The surface this antibody Fv covers is mostly helical, with a short loop alongside, and mixes nonpolar side chains with charged and polar ones. It belongs to a resolvase/invertase-type recombinase catalytic domain-containing protein.

Target: MEHPAVVLHLTLDQRDQLDRLLRTLIAHGDVIAMSKPECLEAQTLPTLGQAIFDAANAVREMLEQRVEQTHQAGGRRPPNFE

Starting antibody: VH: QVQLQESGPGLVKPSETLSLTCTVSGGSISSGFDNWGWIRQPPGKGLEWIGSIFLLGITAYNPSLKSRVTISVDTSKNQFSLKMNSMTAADTAVYYCARAGRFLDDDSGHPRSYYIAYWGQGTLVTVSS VL: QSALTQPPSVSGAPGQRVAISCTGSSANLGADSFVHWYQQLPRTAPKLLIYGNSNRPSGVPDRFSGSQSGTSASLVITGLQPEDEADYFCQSGPGGGSDDVFGTGTKVTVL

Structure prediction before any mutation:
């Protein structure tokens, strides 16, 4: 018996934000990987570390928000909650 | 086509601060993963990297110049700038702004090196009394 | 810090082959480094000629080729043309822009 596939739905705004977050991670990783410490300012590595953590955490939060429910075919409103 | 154009004074007095601006056209300074930098060339001599600015304003500088150099970006004007304090006659050179491209590993996609994809026209800065 | 060493000049007649060496150390030109080359025509800015040891950007003729072995790299120009008379600079480093090392430059003269 197979489990149903899990589908992640993103809005266009969420897709754009995810792209920006991933670009930030890549760019900061590039600086760390390619730069010698003597060329960087003293606060640069702590700053990069914080930026990487923040971007990665934002991506994790987007993934932990369940994808928006696929809108129901048939046009029904959700059942009452009262 | 990306184009880079330096602007600023051609003459600076000793001990004063050089301020140069690079205007980028044909592309956005805030897009992609490229970095933006300054390189200089004393007349008849070789090339010296001054410093670069990366995505989100991270900077790296040549250790021999680091104490007197600041590079900044103004994304609203699509410009980045160089300030260099305490100029001396040894700082007389043609100053180039530049856009560096990433040479990537084909398999992993991570950068292996940077190269200078585009150079500005260059501006001569003379340090003289 | 230390520049990569290039011959100050090389020359050749039109149609000839010339080679420009770029020599460093394991610290600035080794197995994990990549070499880029720039052409600087008289009184102009440098332009990218070769990147990543041997790649030619669009518009660069295939008579220009590059290679790297050990702590040395080479730029070869075959079929030398009068418009190839210029200064040529190598650049090496693992990258980062922060540690880029330029060569001392080579003037190519077409006789």

Every structure and binding outcome here is computed, and none has been measured. H: and L: mark the antibody's heavy and light chains, each numbered sequentially, while residues without a prefix belong to the target. Each step makes one or more swaps in the parent, the best design so far.

Step 1. Is H:R102N + H:Y114N + L:G96A a gain, a loss or a wash?

Result: A predicted loss, so the parent stays. CDR-H3 gives up a positive charge and an aromatic ring, and CDR-L3 a flexible glycine. Neither design can be placed reliably on the target, so contacts cannot explain the drop.

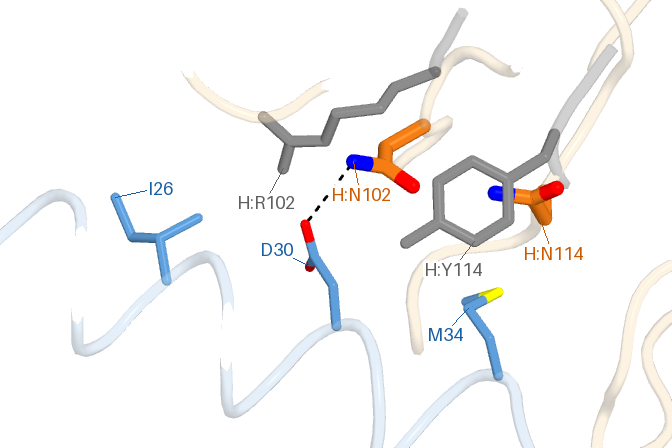
H:R102N and H:Y114N near I26, D30 and M34, with old side chains gray, new ones orange and target residues blue. In every panel, a dashed line is a polar contact in that particular model; the discussion ignores those that don't recur across predictions.

Step 2. Compared with the parent, does H:I58M + L:G96K improve binding?

Result: No, predicted binding declines, and both swaps are dropped. A branched CDR-H2 side chain becomes more flexible and CDR-L3 gains a charge, but there is still no trustworthy complex to interpret.

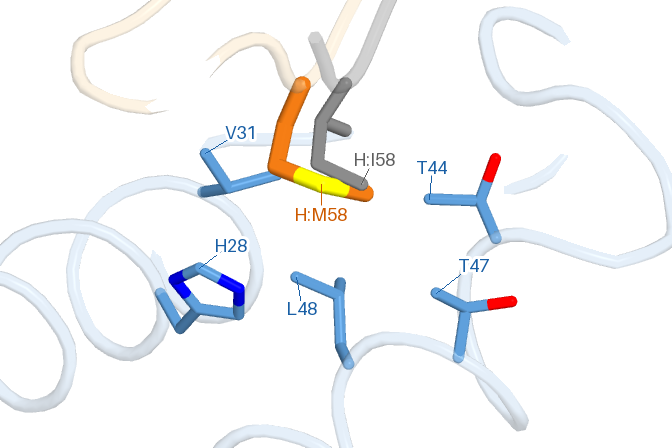
H:I58M with H28, V31, T44, T47 and L48 of the target.

Step 3. What is the effect of H:L55Y + L:G96P?

Result: Neutral, by prediction. An aromatic ring in CDR-H2 and a rigid proline in CDR-L3 leave the placement uncertain, and the starting design remains the parent.

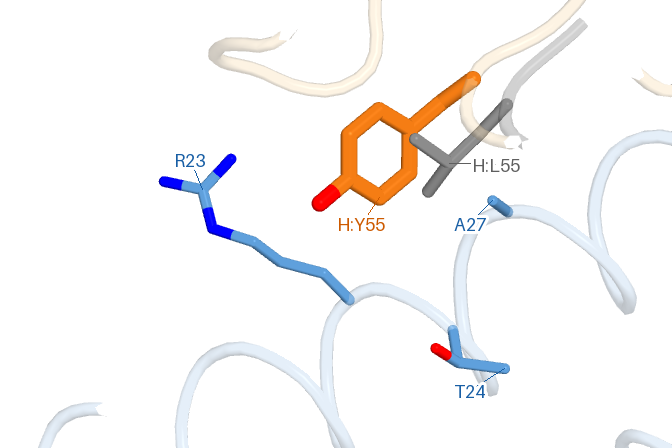
H:L55Y beside R23, T24 and A27.

Step 4. Does H:L56G gain or lose affinity?

Result: It gains predicted affinity and becomes the parent. The antibody now settles into a defined position, with H:G56 in CDR-H2 just grazing H28. So faint a contact suggests that the benefit comes from removing an obstructive leucine, or from letting the loop bend as only glycine can.

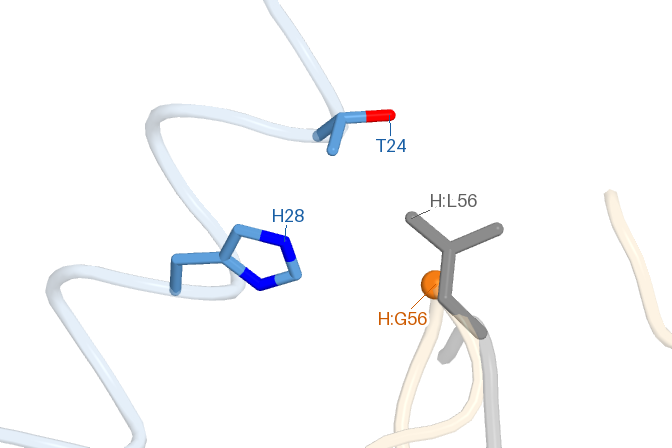
H:L56G beside the target's T24 and H28.

Step 5. Is it fair to say that H:F54S + L:G97L outperforms the parent?

Result: No, it is predicted to do far worse and is discarded. In the parent, H:F54 rests against V31 and L:G97 brushes M34, whereas the variant has no dependable placement. Small, polar serine may leave V31 uncovered, or leucine may crowd CDR-L3. This pair cannot separate the two.

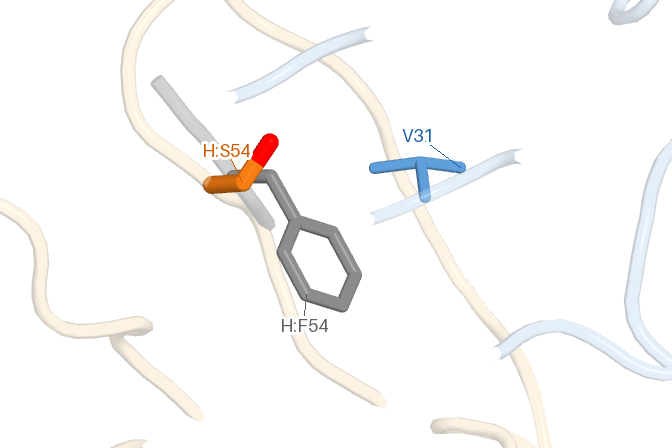
H:F54S beside V31, with the variant laid onto the parent's pose.

Step 6. Does L:G96W make the antibody stick better?

Result: No, modelled binding stays roughly where it was, and the glycine is kept. Its backbone hydrogen bond to the M34 backbone gives way to a glancing contact from tryptophan. Apparently that bond is dispensable, and the large ring finds little to grip.

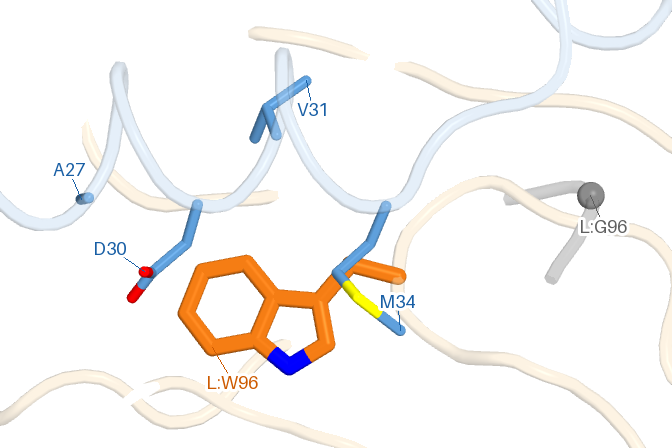
L:G96W near A27, D30, V31 and M34, with the parent laid onto the new pose.

Step 7. A quick check on H:R112E: gain, loss or wash?

Result: A predicted wash, so arginine stays. Both side chains only skim M34. Reversing the charge probably matters little because this CDR-H3 position is hardly engaged in this parent.

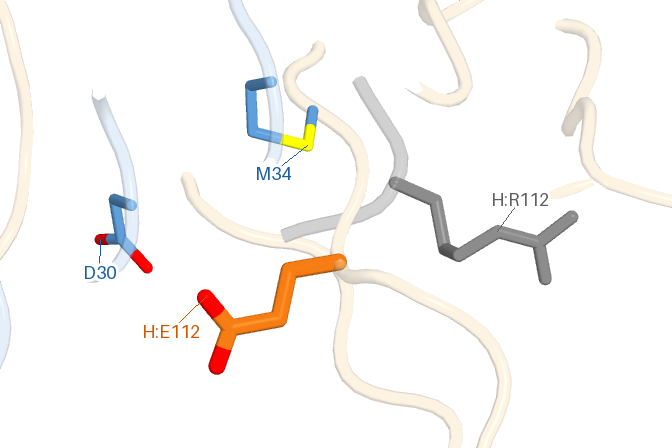
H:R112E beside D30 and M34.

Step 8. Does the H:R102Y + H:R112N + L:G95K version improve on the parent?

Result: No, predicted binding declines sharply, and the parent stands. H:R102 forms a salt bridge with D30 before the swaps, while H:R112 and L:G95 only graze M34. Afterwards the complex is no longer well defined. Losing the charge pair is the likeliest cause, though no swap is tested alone.

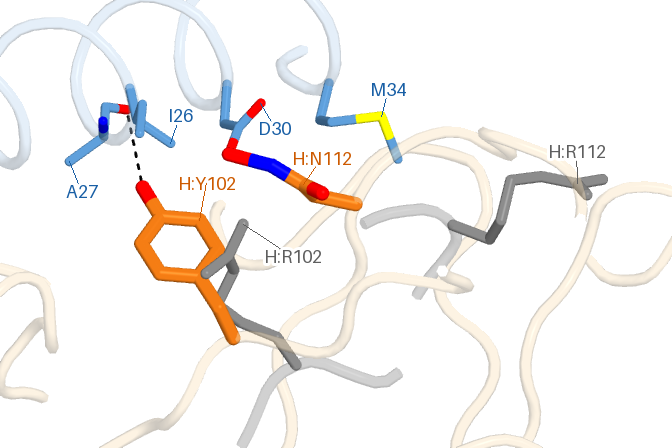
H:R102Y and H:R112N near I26, A27, D30 and M34.

Step 9. What effect does H:F54L + H:L55A + L:G95N have on binding?

Result: Neutral in the prediction, and nothing is carried forward. H:L54 still covers V31, suggesting that an aliphatic side chain can replace the ring. H:A55 keeps A27 but loses R23, and L:N95 gives up a faint touch on M34. New packing elsewhere, H:F33 against A27 and H:A60 against C39, may offset these losses.

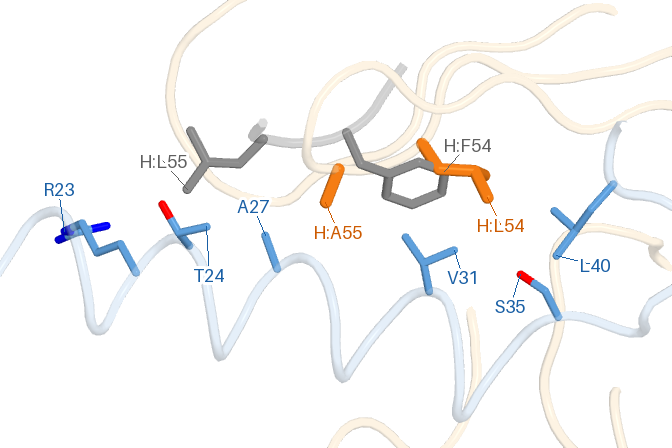
H:L55A and H:F54L with target residues including R23, A27 and V31.

Step 10. Does H:A60V + H:P111R gain or lose affinity against the parent?

Result: It gains computed affinity, and both swaps are kept. In CDR-H2, H:A60 scarcely reaches C39 and L40, whereas the larger valine nestles against the nonpolar V31 and L40. In CDR-H3, H:P111 lies against D30 and M34, but its replacement makes no lasting contact. Instead, the neighbouring H:R112 now forms a salt bridge with D30 and leans on M34.

The H:G32 backbone also gains a hydrogen bond to R23, while H:W49 leaves C39 and H:L55 leaves A27. Better hydrophobic filling, a loop rearranged by losing proline, or both could explain the gain.

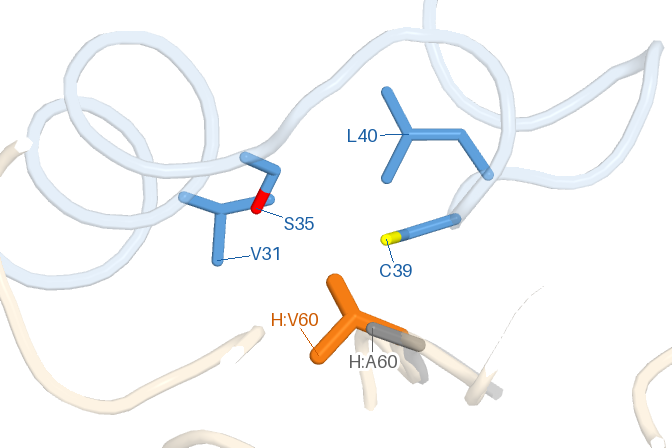
H:A60V among the target's V31, S35, C39 and L40.

Step 11. Would you expect H:R102D + L:G96F + L:D99N to outperform the parent?

Result: It underperforms by a wide predicted margin and is dropped. The parent pairs H:R102 with D30, touches M34 lightly through L:G96 and sets L:D99 against K36. The variant cannot be placed with confidence. Aspartate facing D30 would turn attraction into repulsion, although the light-chain swaps may contribute too.

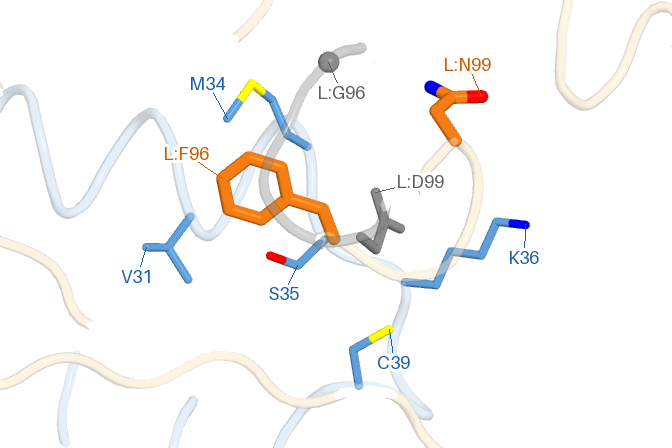
L:G96F and L:D99N near M34, K36 and C39, with the variant laid onto the parent's pose.

Step 12. Does H:L55Y on its own help the antibody stick?

Result: No, it makes predicted binding worse, so the parent is unchanged. Leucine lies against R23, and tyrosine reaches both R23 and T24. The contacts do not explain the loss, a reminder that touching more of the target need not mean fitting it better.

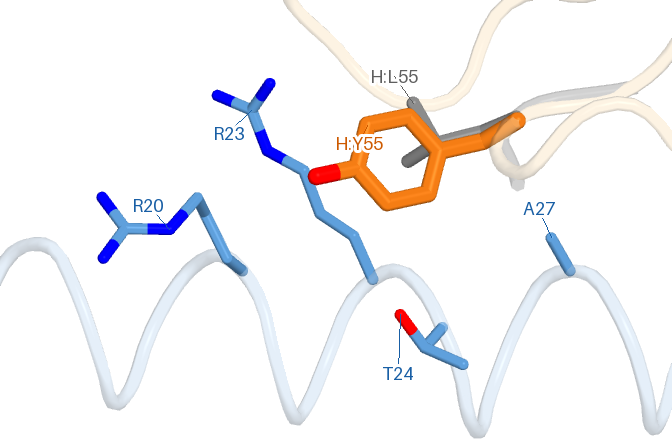
H:L55Y beside R20, R23, T24 and A27.

Step 13. Gain, loss or wash for H:F33L + H:F54Y + H:L55Y?

Result: A predicted gain, and all three enter the parent. H:L33 in CDR-H1 keeps the contacts with R23 and I26, H:Y54 stays on V31, and H:Y55 again spans R23 and T24. A new hydrogen bond links the backbones of L:S98 and M34. Because H:L55Y alone hurts this same parent, the gain presumably depends on one or both of its companions.

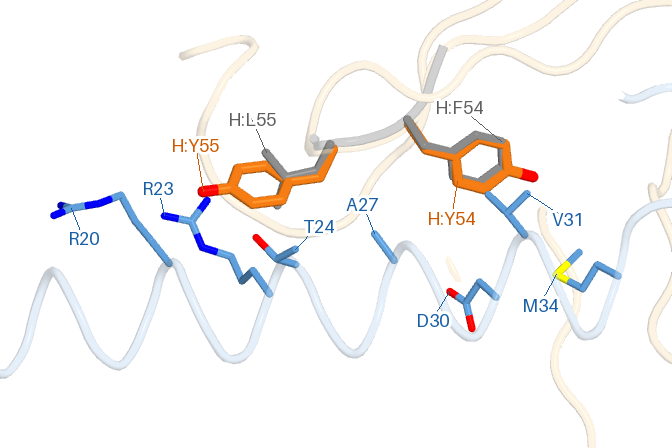
H:L55Y and H:F54Y with target residues including R23, T24, V31 and M34.

Step 14. Is binding improved by H:Y61L + H:L104V?

Result: Yes, predicted binding improves, and this becomes the parent. H:L61 keeps the tyrosine's backbone-to-backbone hydrogen bond with C39, which requires no particular side chain. Neither H:L104 nor H:V104 holds a steady contact, and the bond between L:S98 and M34 disappears. The contacts leave this gain unexplained.

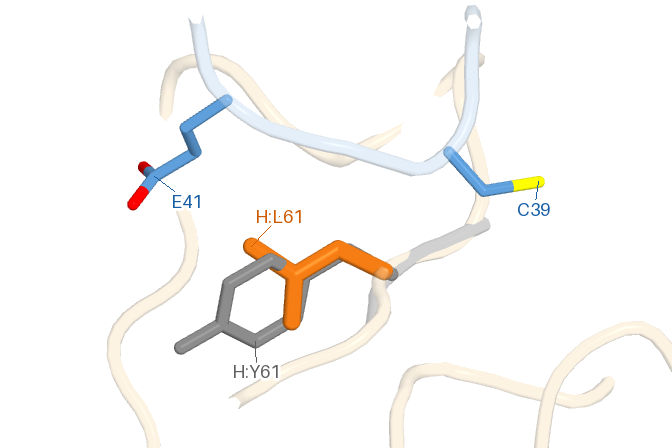
H:Y61L beside C39 and E41.

Step 15. In brief, what is the effect of H:G32D + H:R102F?

Result: Strongly negative, by prediction, and neither swap is kept. The H:G32 backbone bond to R23 and the H:R102 salt bridge to D30 both fade to slight touches. H:S30 also loses its bond to R23, H:K66 its packing with L40 and H:Y114 its packing with D30. A new backbone bond from H:S31 to R23 and contact between H:Y55 and A27 apparently cannot compensate. Phenylalanine offers D30 no countercharge, and aspartate may distort a turn that suits glycine.

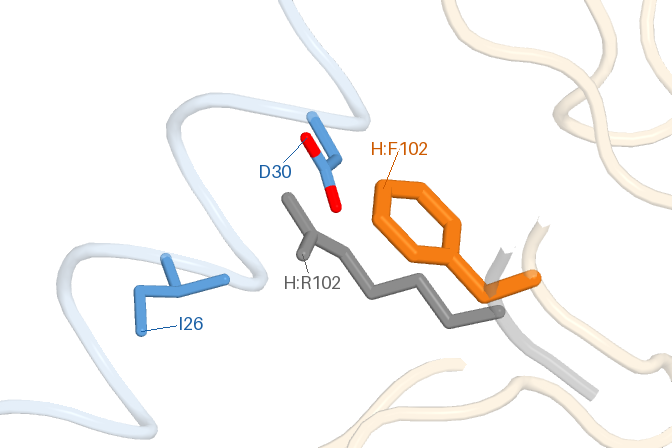
H:R102F beside I26 and D30.

Step 16. Does H:Y55Q + L:D99G give a tighter hold on the target?

Result: No, modelled binding worsens, and the parent stays. Where tyrosine lies across R23 and T24, glutamine merely brushes R23, A27 and H28. L:D99 hydrogen-bonds to the K36 backbone and sits against C39, and glycine does neither. Either loss could account for the decline.

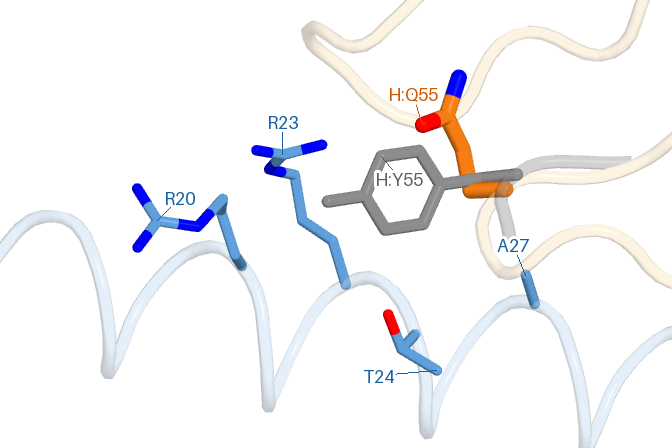
H:Y55Q beside R20, R23, T24 and A27.

The best design overall comes from step 14 and carries H:F33L + H:F54Y + H:L55Y + H:L56G + H:A60V + H:Y61L + H:L104V + H:P111R, with the light chain unchanged. It is predicted to bind far better than the start, though confidence in its interface is only moderate.

Final antibody: VH: QVQLQESGPGLVKPSETLSLTCTVSGGSISSGLDNWGWIRQPPGKGLEWIGSIYYGGITVLNPSLKSRVTISVDTSKNQFSLKMNSMTAADTAVYYCARAGRFVDDDSGHRRSYYIAYWGQGTLVTVSS VL: QSALTQPPSVSGAPGQRVAISCTGSSANLGADSFVHWYQQLPRTAPKLLIYGNSNRPSGVPDRFSGSQSGTSASLVITGLQPEDEADYFCQSGPGGGSDDVFGTGTKVTVL

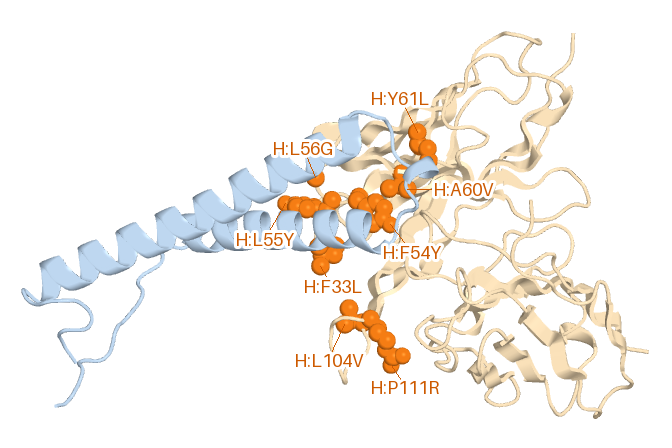
The final complex, with the target pale blue, the antibody pale orange and side chains that differ from the start as orange spheres.

What does this target want from a binder? The predictions favor positive charge around D30, supplied by H:R102 and H:R112, with a hydrogen bond from H:Y114. They also favor hydrophobic or aromatic cover for V31, M34 and L40, shared among H:Y54, H:I58, H:V60 and L:P94, and a glycine at H:56 beside H28.

Around R23, the favored arrangement combines backbone bonds from H:S30 and H:G32 with packing from H:L33 and H:Y55, although that tyrosine appears in a gain only alongside other swaps. From K36 to L40, the target offers its backbone for hydrogen bonds with H:L61, H:K66 and L:D99.

Above all, the predictions argue against replacing H:R102: every variant lacking it fares worse, though each has other swaps too. More tentatively, they discourage a small polar residue at H:54 or stripping the side chain from L:D99, and they show no benefit from adding bulk to the glycines at L:95 to L:97.